Substitutions in a minibinder against bacterial dihydrofolate reductase

This site on bacterial dihydrofolate reductase mixes two kinds of chemistry: a patch of leucine, isoleucine and methionine side chains, and a border of charged and polar groups. A binder has to cover the first while accommodating the second. The starting design, a helical minibinder of 92 residues, meets the site mainly through its first helix. All structures and binding effects described here are predicted by a model, and none is measured in a laboratory.

Target sequence: MKQISMISAVAENGVIGANNDMPWSVSTDLKFFRKTTTGKPVIMGRRTFESICTTLGKPLPNRKNIVITRDPNYAYDGVEVVSSLGDALTLANDIAENDDVDEIMIVGGGQIYKEAMPKASTLYITRIHAQPDGDTKFPEIHEDEWELVERTPFDRGEKDSADSSLEIYRRRL

Starting binder sequence: SRAMKRIQFRLTELGEDLTFPIADITAAVEKGLKDYPDIRKDVLAKVKEIEKKGPADSDDLTTLVYIASKQDEAAAMKLFDEIAKVVRAAKQ

Co-folded model of the target and the binder:
């Protein structure tokens, strides 16, 4: 199995979303997301996928999109649709092997992160230095299971609503 | 705003690592903000600042739309429409 990684922007209080939206905007996080996930298979829940399509007008480009949904009739041209995380990981691993890629990316939402946490070995966290209200949270990152191996502040742009830092966690042996 | 967050995501994904000639961006600003002369002036002033460092990147484009959005969301959307055309043309 290729390396399974999760990538998310997460506030200090664990919030990752509110009313199907993110309560912040940070340009360096969006660049990091694009650069880190491009060329790799990406796994997401249906709600996250539909939010991306509403925003971009299409699936994430230059990445094989894999959508998890229990709806057996759900389909989208150019996108792989599966009914479980296990099936998503199996398919993502096959794609990664065929493409000589060393990493599978979990890109949300909250229920998918919660389910995938036990299987992940790396977390790419953009820590948003704010405490917004929100109804969706990232799973707790337990220090006895995860080591923070990098923390680097992002430069705050003039249009950013909050300060942020890159935090990379690796699962402890 | 939600609209600005969506614009930021779109420009990040569509612009990739490309850069855009200042002349193309200036033309997009003139066209997109033709009916908003005060906002156009502010945005063009920022274009001159960007020019000092070279061609614009996607982060610069997002900043231009953001400046317009602080004054008038409709103006920002019109500017974004013209900037998006520049980005799409550069990818083809």
């Amino acid at each position: 199995m290729k390396q399974i990684s999760m990538i998310s922007a997460v506030a200090e209080n664990g919030v990752i979303g509110a009313n199907n939206d993110m309560p912040w905007s940070v340009s360096t996080d969006l660049k990091f997301f694009r650069k880190t996930t491009t060329g790799k298979p990406v796994i997401m829940g249906r709600r996250t996928f539909e939010s991306i399509c509403t925003t971009l007008g299409k699936p994430l480009p230059n990445r094989k999109n894999i959508v998890i949904t229990r709806d057996p009739n759900y389909a989208y041209d150019g996108v792989e649709v599966v009914s479980s995380l296990g099936d998503a990981l199996t398919l993502a691993n096959d794609i990664a092997e065929n493409d000589d890629v060393d990493e599978i990316m979990i890109v949300g939402g909250g229920q998918i992160y919660k389910e995938a946490m036990p299987k992940a070995s790396t977390l790419y966290i953009t820590r948003i230095h704010a405490q917004p209200d929100g109804d969706t949270k990232f799973p707790e990152i337990h220090e006895d299971e995860w080591e923070l191996v990098e923390r680097t502040p992002f430069d705050r742009g003039e249009k950013d609503s909050a300060d942020s830092s890159l935090e990379i966690y690796r699962r402890r042996l | 705003s939600r609209a600005m967050k969506r614009i930021q995501f779109r420009l990040t994904e569509l612009g990739e690592d490309l850069t855009f000639p200042i002349a193309d961006i200036t033309a997009a600003v003139e066209k997109g903000l033709k009916d908003y002369p005060d906002i156009r002036k502010d945005v063009l002033a920022k274009v001159k600042e960007i020019e000092k460092k070279g061609p614009a990147d996607s982060d610069d484009l997002t900043t231009l739309v953001y400046i317009a959005s602080k004054q008038d969301e409709a103006a920002a959307m019109k500017l974004f429409d013209e900037i998006a055309k520049v980005v799409r043309a550069a990818k083809q």

Each variant is built on, and compared with, the best design so far, called the template. All substitutions are in the binder.

1. K91A replaces a helix 5 lysine that has no steady contact with the target. The variant is a better predicted binder and becomes the template. Ala91 makes no steady contact either. Some interactions shift elsewhere, including a new salt bridge from binder Arg6 to target Asp21, but nothing at position 91 explains the gain.

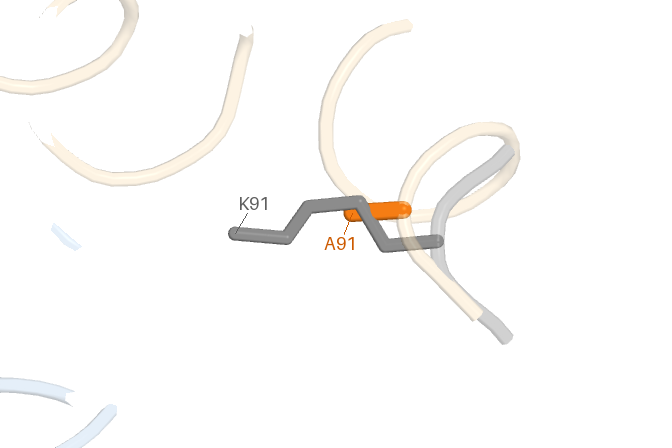
K91A, with the old binder laid onto the new pose, the old side chain gray and the new one orange; target residues, blue in close-ups, are too distant to be drawn here. Throughout, dashed lines are the polar contacts of just the one model drawn; the description keeps to bonds found in a majority of the models.

2. R2D changes a helix 1 arginine that lies against target Asp21 and forms a salt bridge with it. By the model, this variant is less likely to bind, so Arg2 stays. Asp2 puts a negative charge beside Asp21, and the salt bridge from binder Arg6 also disappears. Repulsion in place of attraction probably accounts for the decline.

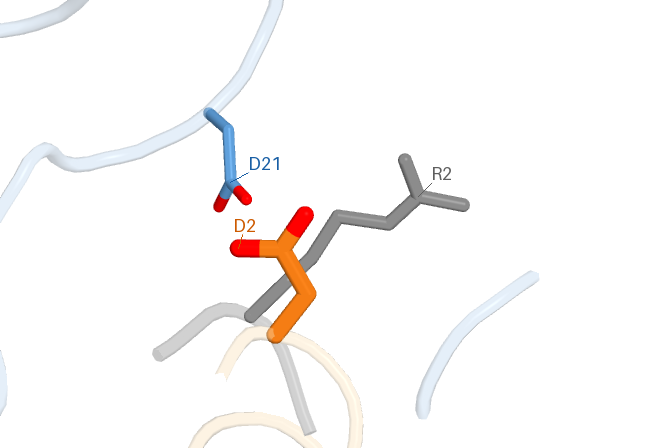
R2D beside target Asp21.

3. F9S replaces a helix 1 phenylalanine nestled among target Leu30, Ile52, Thr55, Leu56 and Leu60. The result is a far poorer predicted binder, and Phe9 is kept. The model cannot place the variant on the target with confidence. A small, polar serine presumably leaves empty the hydrophobic space that the ring fills.

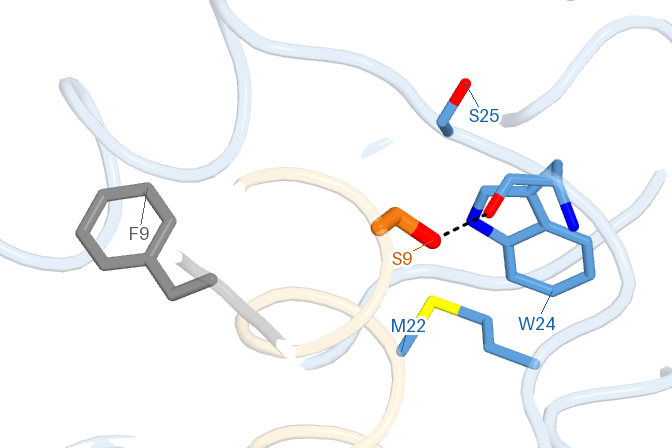
F9S, with the old binder laid onto the new pose and target Met22, Trp24 and Ser25 drawn.

4. T12Q and E13F alter adjacent helix 1 residues. Thr12 touches target Leu30, Lys31 and Arg34, while Glu13 contacts target Arg34, Leu56 and Pro61 and forms a salt bridge with Arg63. The model finds this variant much less likely to bind, and neither substitution is retained. No reliable pose emerges. Crowding at position 12 or loss of the charge pair at 13 could be responsible, but their effects cannot be separated.

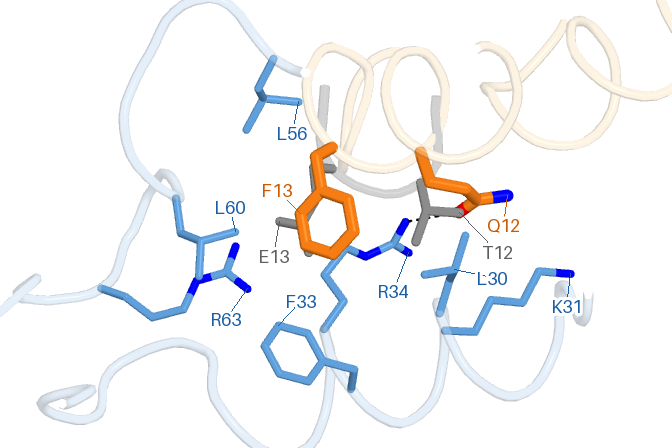
T12Q and E13F among target residues including Leu30, Lys31, Arg34, Leu56 and Arg63.

5. Q8D and T12F also fall in helix 1. Gln8 rests on target Ser27 and hydrogen-bonds to Asp160, and Thr12 sits against target Leu30, Lys31 and Arg34. The pair gives a poorer predicted binder and is set aside. Its placement is too uncertain to assign contacts. Asp8 might repel target Asp160, or Phe12 might be too bulky for the space.

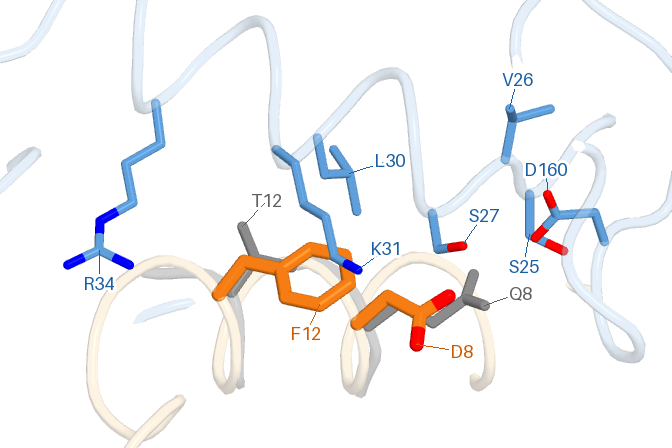
Q8D and T12F with target residues including Ser27, Leu30, Lys31, Arg34 and Asp160.

6. R10L replaces a helix 1 arginine that touches target Leu56 and hydrogen-bonds to the backbone of Thr55 and Leu56. This variant is far more likely to bind, by the model, and takes over as the template. Leu10 packs against both target residues, while binder Arg88 now contacts target Leu56 and hydrogen-bonds to the backbone of Thr54 and Thr55. Leucine probably covers this surface without the cost of burying a charge, and may leave room for helix 5 to approach.

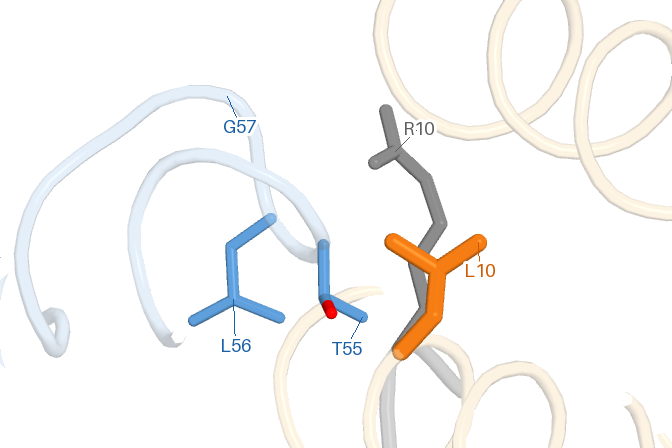
R10L with target Thr55, Leu56 and Gly57.

7. L14M changes a helix 1 leucine lying against target Leu56 and Lys58, and R88N changes the helix 5 arginine bonded to the backbone of target Thr54 and Thr55. A poorer predicted binder results, leaving the template as it is. Met14 keeps the same neighbours, and Asn88 bonds to the backbone of target Leu56 instead. Binder Leu10 loses contact with target Thr55, although binder Phe80 gains it. Asparagine may be too short to preserve the arrangement, but methionine could also contribute.

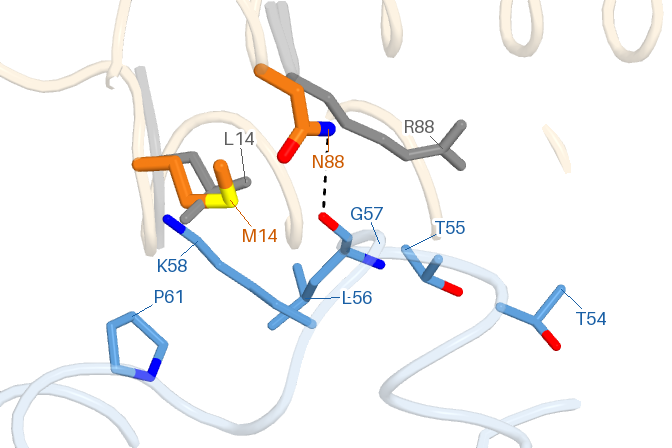
L14M and R88N with target Thr54 through Lys58 and Pro61.

8. K5Y replaces a helix 1 lysine touching target Met22 and Ser25, while R88Q replaces the arginine bonded to the backbone of target Thr54 and Thr55. Together they make a better predicted binder, and both are carried forward. Tyr5 keeps the lysine's contacts and adds target Leu30. Gln88 bonds to the backbone of target Thr55 and lies against Leu56 and Gly57, and binder Phe80 reaches Thr55. Wider nonpolar coverage by the ring and a neutral donor longer than asparagine are both plausible reasons, though neither is isolated.

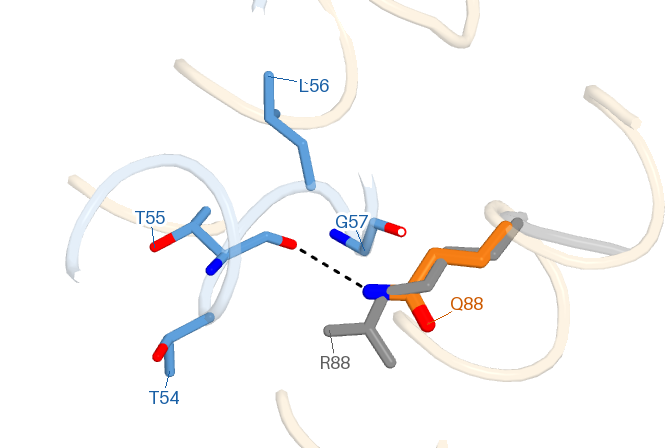
R88Q with target Thr54, Thr55, Leu56 and Gly57.

9. E16K reverses the charge of a glutamate, in the loop after helix 1, that forms a salt bridge with target Arg34. The model rates the variant about as likely to bind, and Glu16 remains. Lys16 sits near the like charge of Arg34 with no evident penalty, perhaps because water screens charges at this edge of the interface.

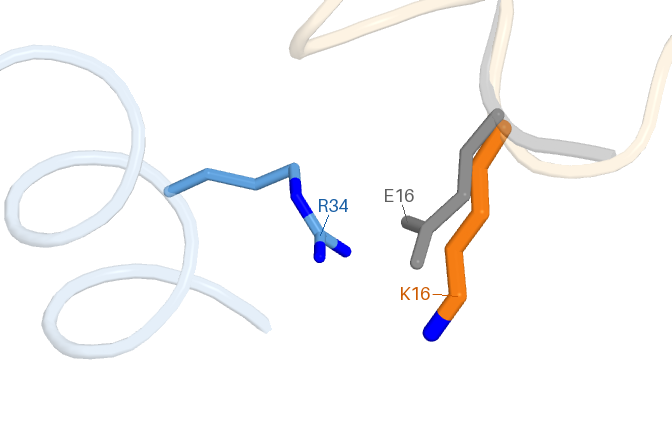
E16K beside target Arg34.

10. E13D shortens the helix 1 glutamate that contacts target Arg34 and Leu56 and pairs with Arg63. Binding becomes less likely, by the model, so the template keeps Glu13. Asp13 retains the salt bridge and the Leu56 contact but no longer touches Arg34. This suggests that reach matters here, and that charge alone is insufficient.

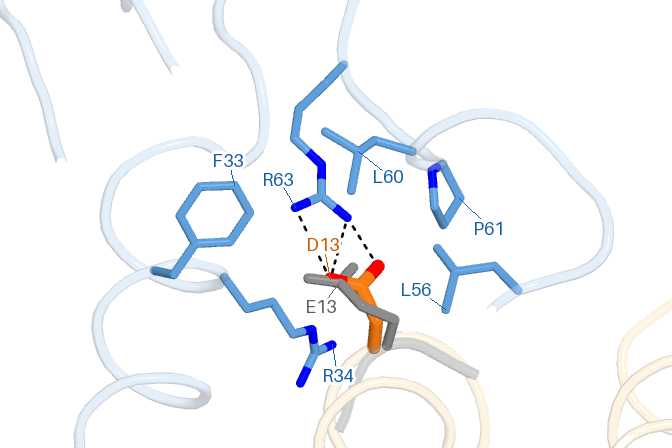
E13D with target residues including Arg34, Leu56 and Arg63.

11. L10V trims the helix 1 leucine resting on target Thr55 and Leu56. The variant is a comparable predicted binder and is not adopted. Val10 touches the same two residues, although binder Phe80 and Gln88 lose their interactions with Thr55. A smaller aliphatic side chain appears to cover this spot adequately.

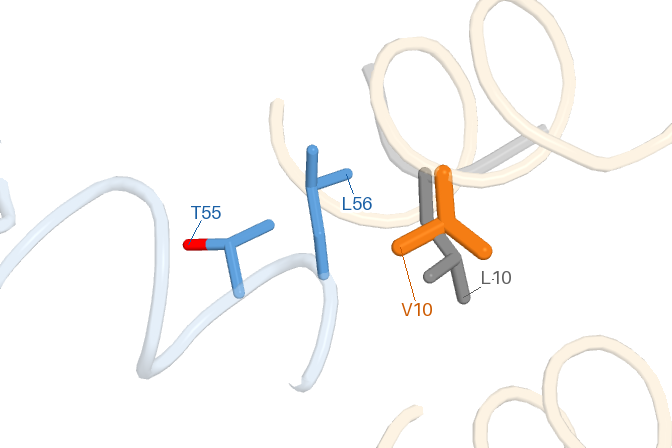
L10V with target Thr55 and Leu56.

12. E16I puts a nonpolar residue in place of the loop glutamate paired with target Arg34. The modelled likelihood of binding is essentially unchanged, and the template stands. Ile16 lies against Arg34 without a charge pair. Taken with E16K, this suggests that the salt bridge contributes little.

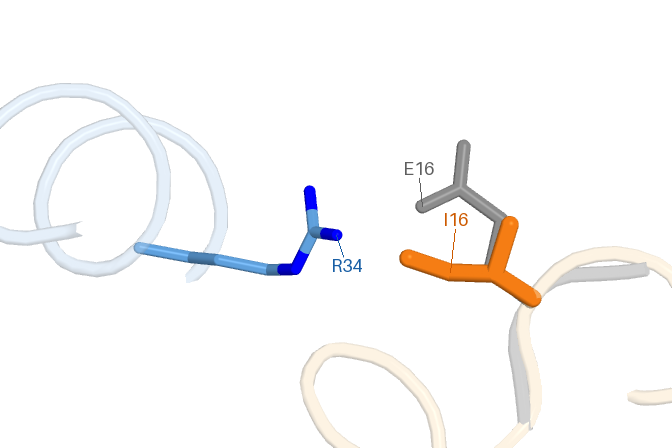
E16I beside target Arg34.

13. Y5F removes the hydroxyl of the helix 1 tyrosine contacting target Met22, Ser25 and Leu30, and A91Q enlarges a helix 5 alanine that only grazes target Lys58. The model finds little difference in the likelihood of binding, and neither is kept. Phe5 retains Met22 and Leu30 but loses Ser25, Gln91 still hardly meets Lys58, and binder Gln88 loses its hydrogen bond to target Thr55. The hydroxyl seems dispensable, unless the two substitutions offset each other.

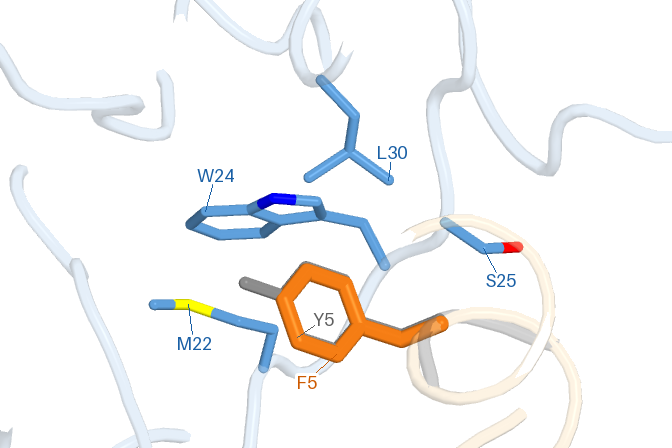
Y5F with target Met22, Trp24, Ser25 and Leu30.

14. Y5W enlarges the helix 1 ring that rests on target Met22, Ser25 and Leu30. As a predicted binder the variant is roughly level with the template, which retains Tyr5. Trp5 preserves these contacts and adds target Trp24. A single ring may already cover the useful surface.

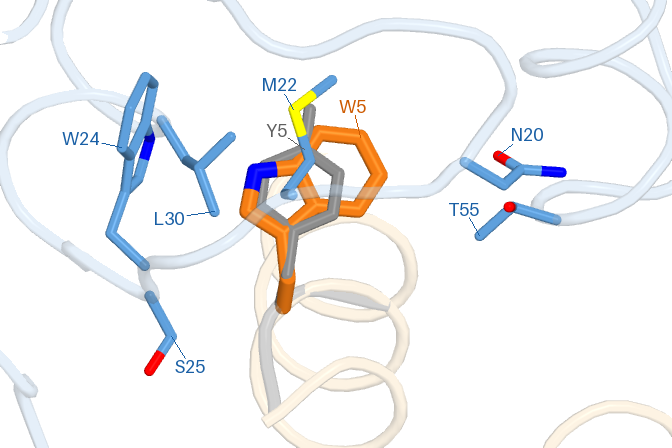
Y5W with target residues including Met22, Trp24, Ser25 and Leu30.

15. Y66Q replaces a helix 4 tyrosine lying along target Lys159. By the model, binding is about equally likely, and Tyr66 stays. Gln66 still touches Lys159, which gains a salt bridge with binder Asp59 and a contact with Thr62 while losing one with Met4. This flexible lysine seems to accept several arrangements of partners.

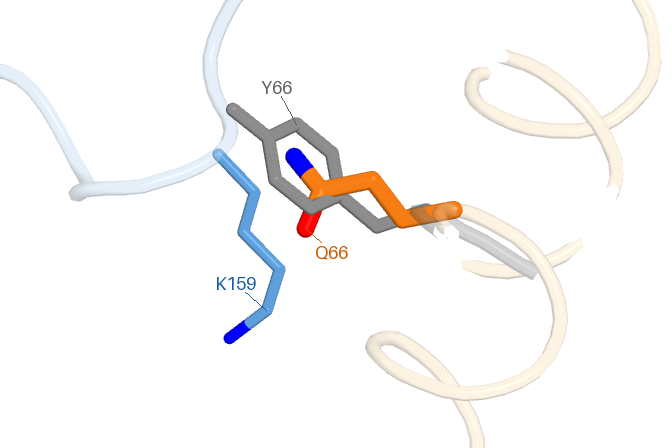
Y66Q beside target Lys159.

The best design overall is variant 8, which carries K5Y, R10L, R88Q and K91A and is a far better predicted binder than the starting design. Its interface is modelled with confidence.

Final binder sequence: SRAMYRIQFLLTELGEDLTFPIADITAAVEKGLKDYPDIRKDVLAKVKEIEKKGPADSDDLTTLVYIASKQDEAAAMKLFDEIAKVVQAAAQ

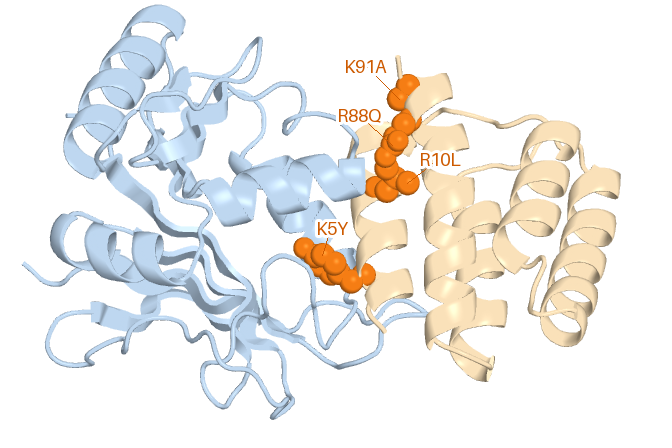
The final complex, with the target pale blue, the binder pale orange and the side chains that differ from the start as orange spheres.

Against this target, the predictions favor a helix with a hydrophobic centre. Binder position 9 calls for a large nonpolar side chain such as phenylalanine, set among target Leu30, Ile52, Leu56 and Leu60. Position 10 suits leucine or valine against target Thr55 and Leu56. An aromatic ring at position 5, spanning target Met22 and Leu30, is favored in combination with glutamine at 88 near the backbone of target Thr55, and the choice of ring appears to matter little.

Around that centre, the model prefers arginine to aspartate at binder position 2, opposite target Asp21, and the full reach of glutamate at 13, opposite target Arg34 and Arg63. Binder positions 16 and 66 tolerate the substitutions tried, and alanine is preferred to lysine at 91 for no clear structural reason. The predictions argue against serine at 9, arginine at 10 and aspartate at 2 or 13. They also disfavor larger residues at 12, aspartate at 8, and methionine at 14 with asparagine at 88, although that evidence comes only from paired substitutions.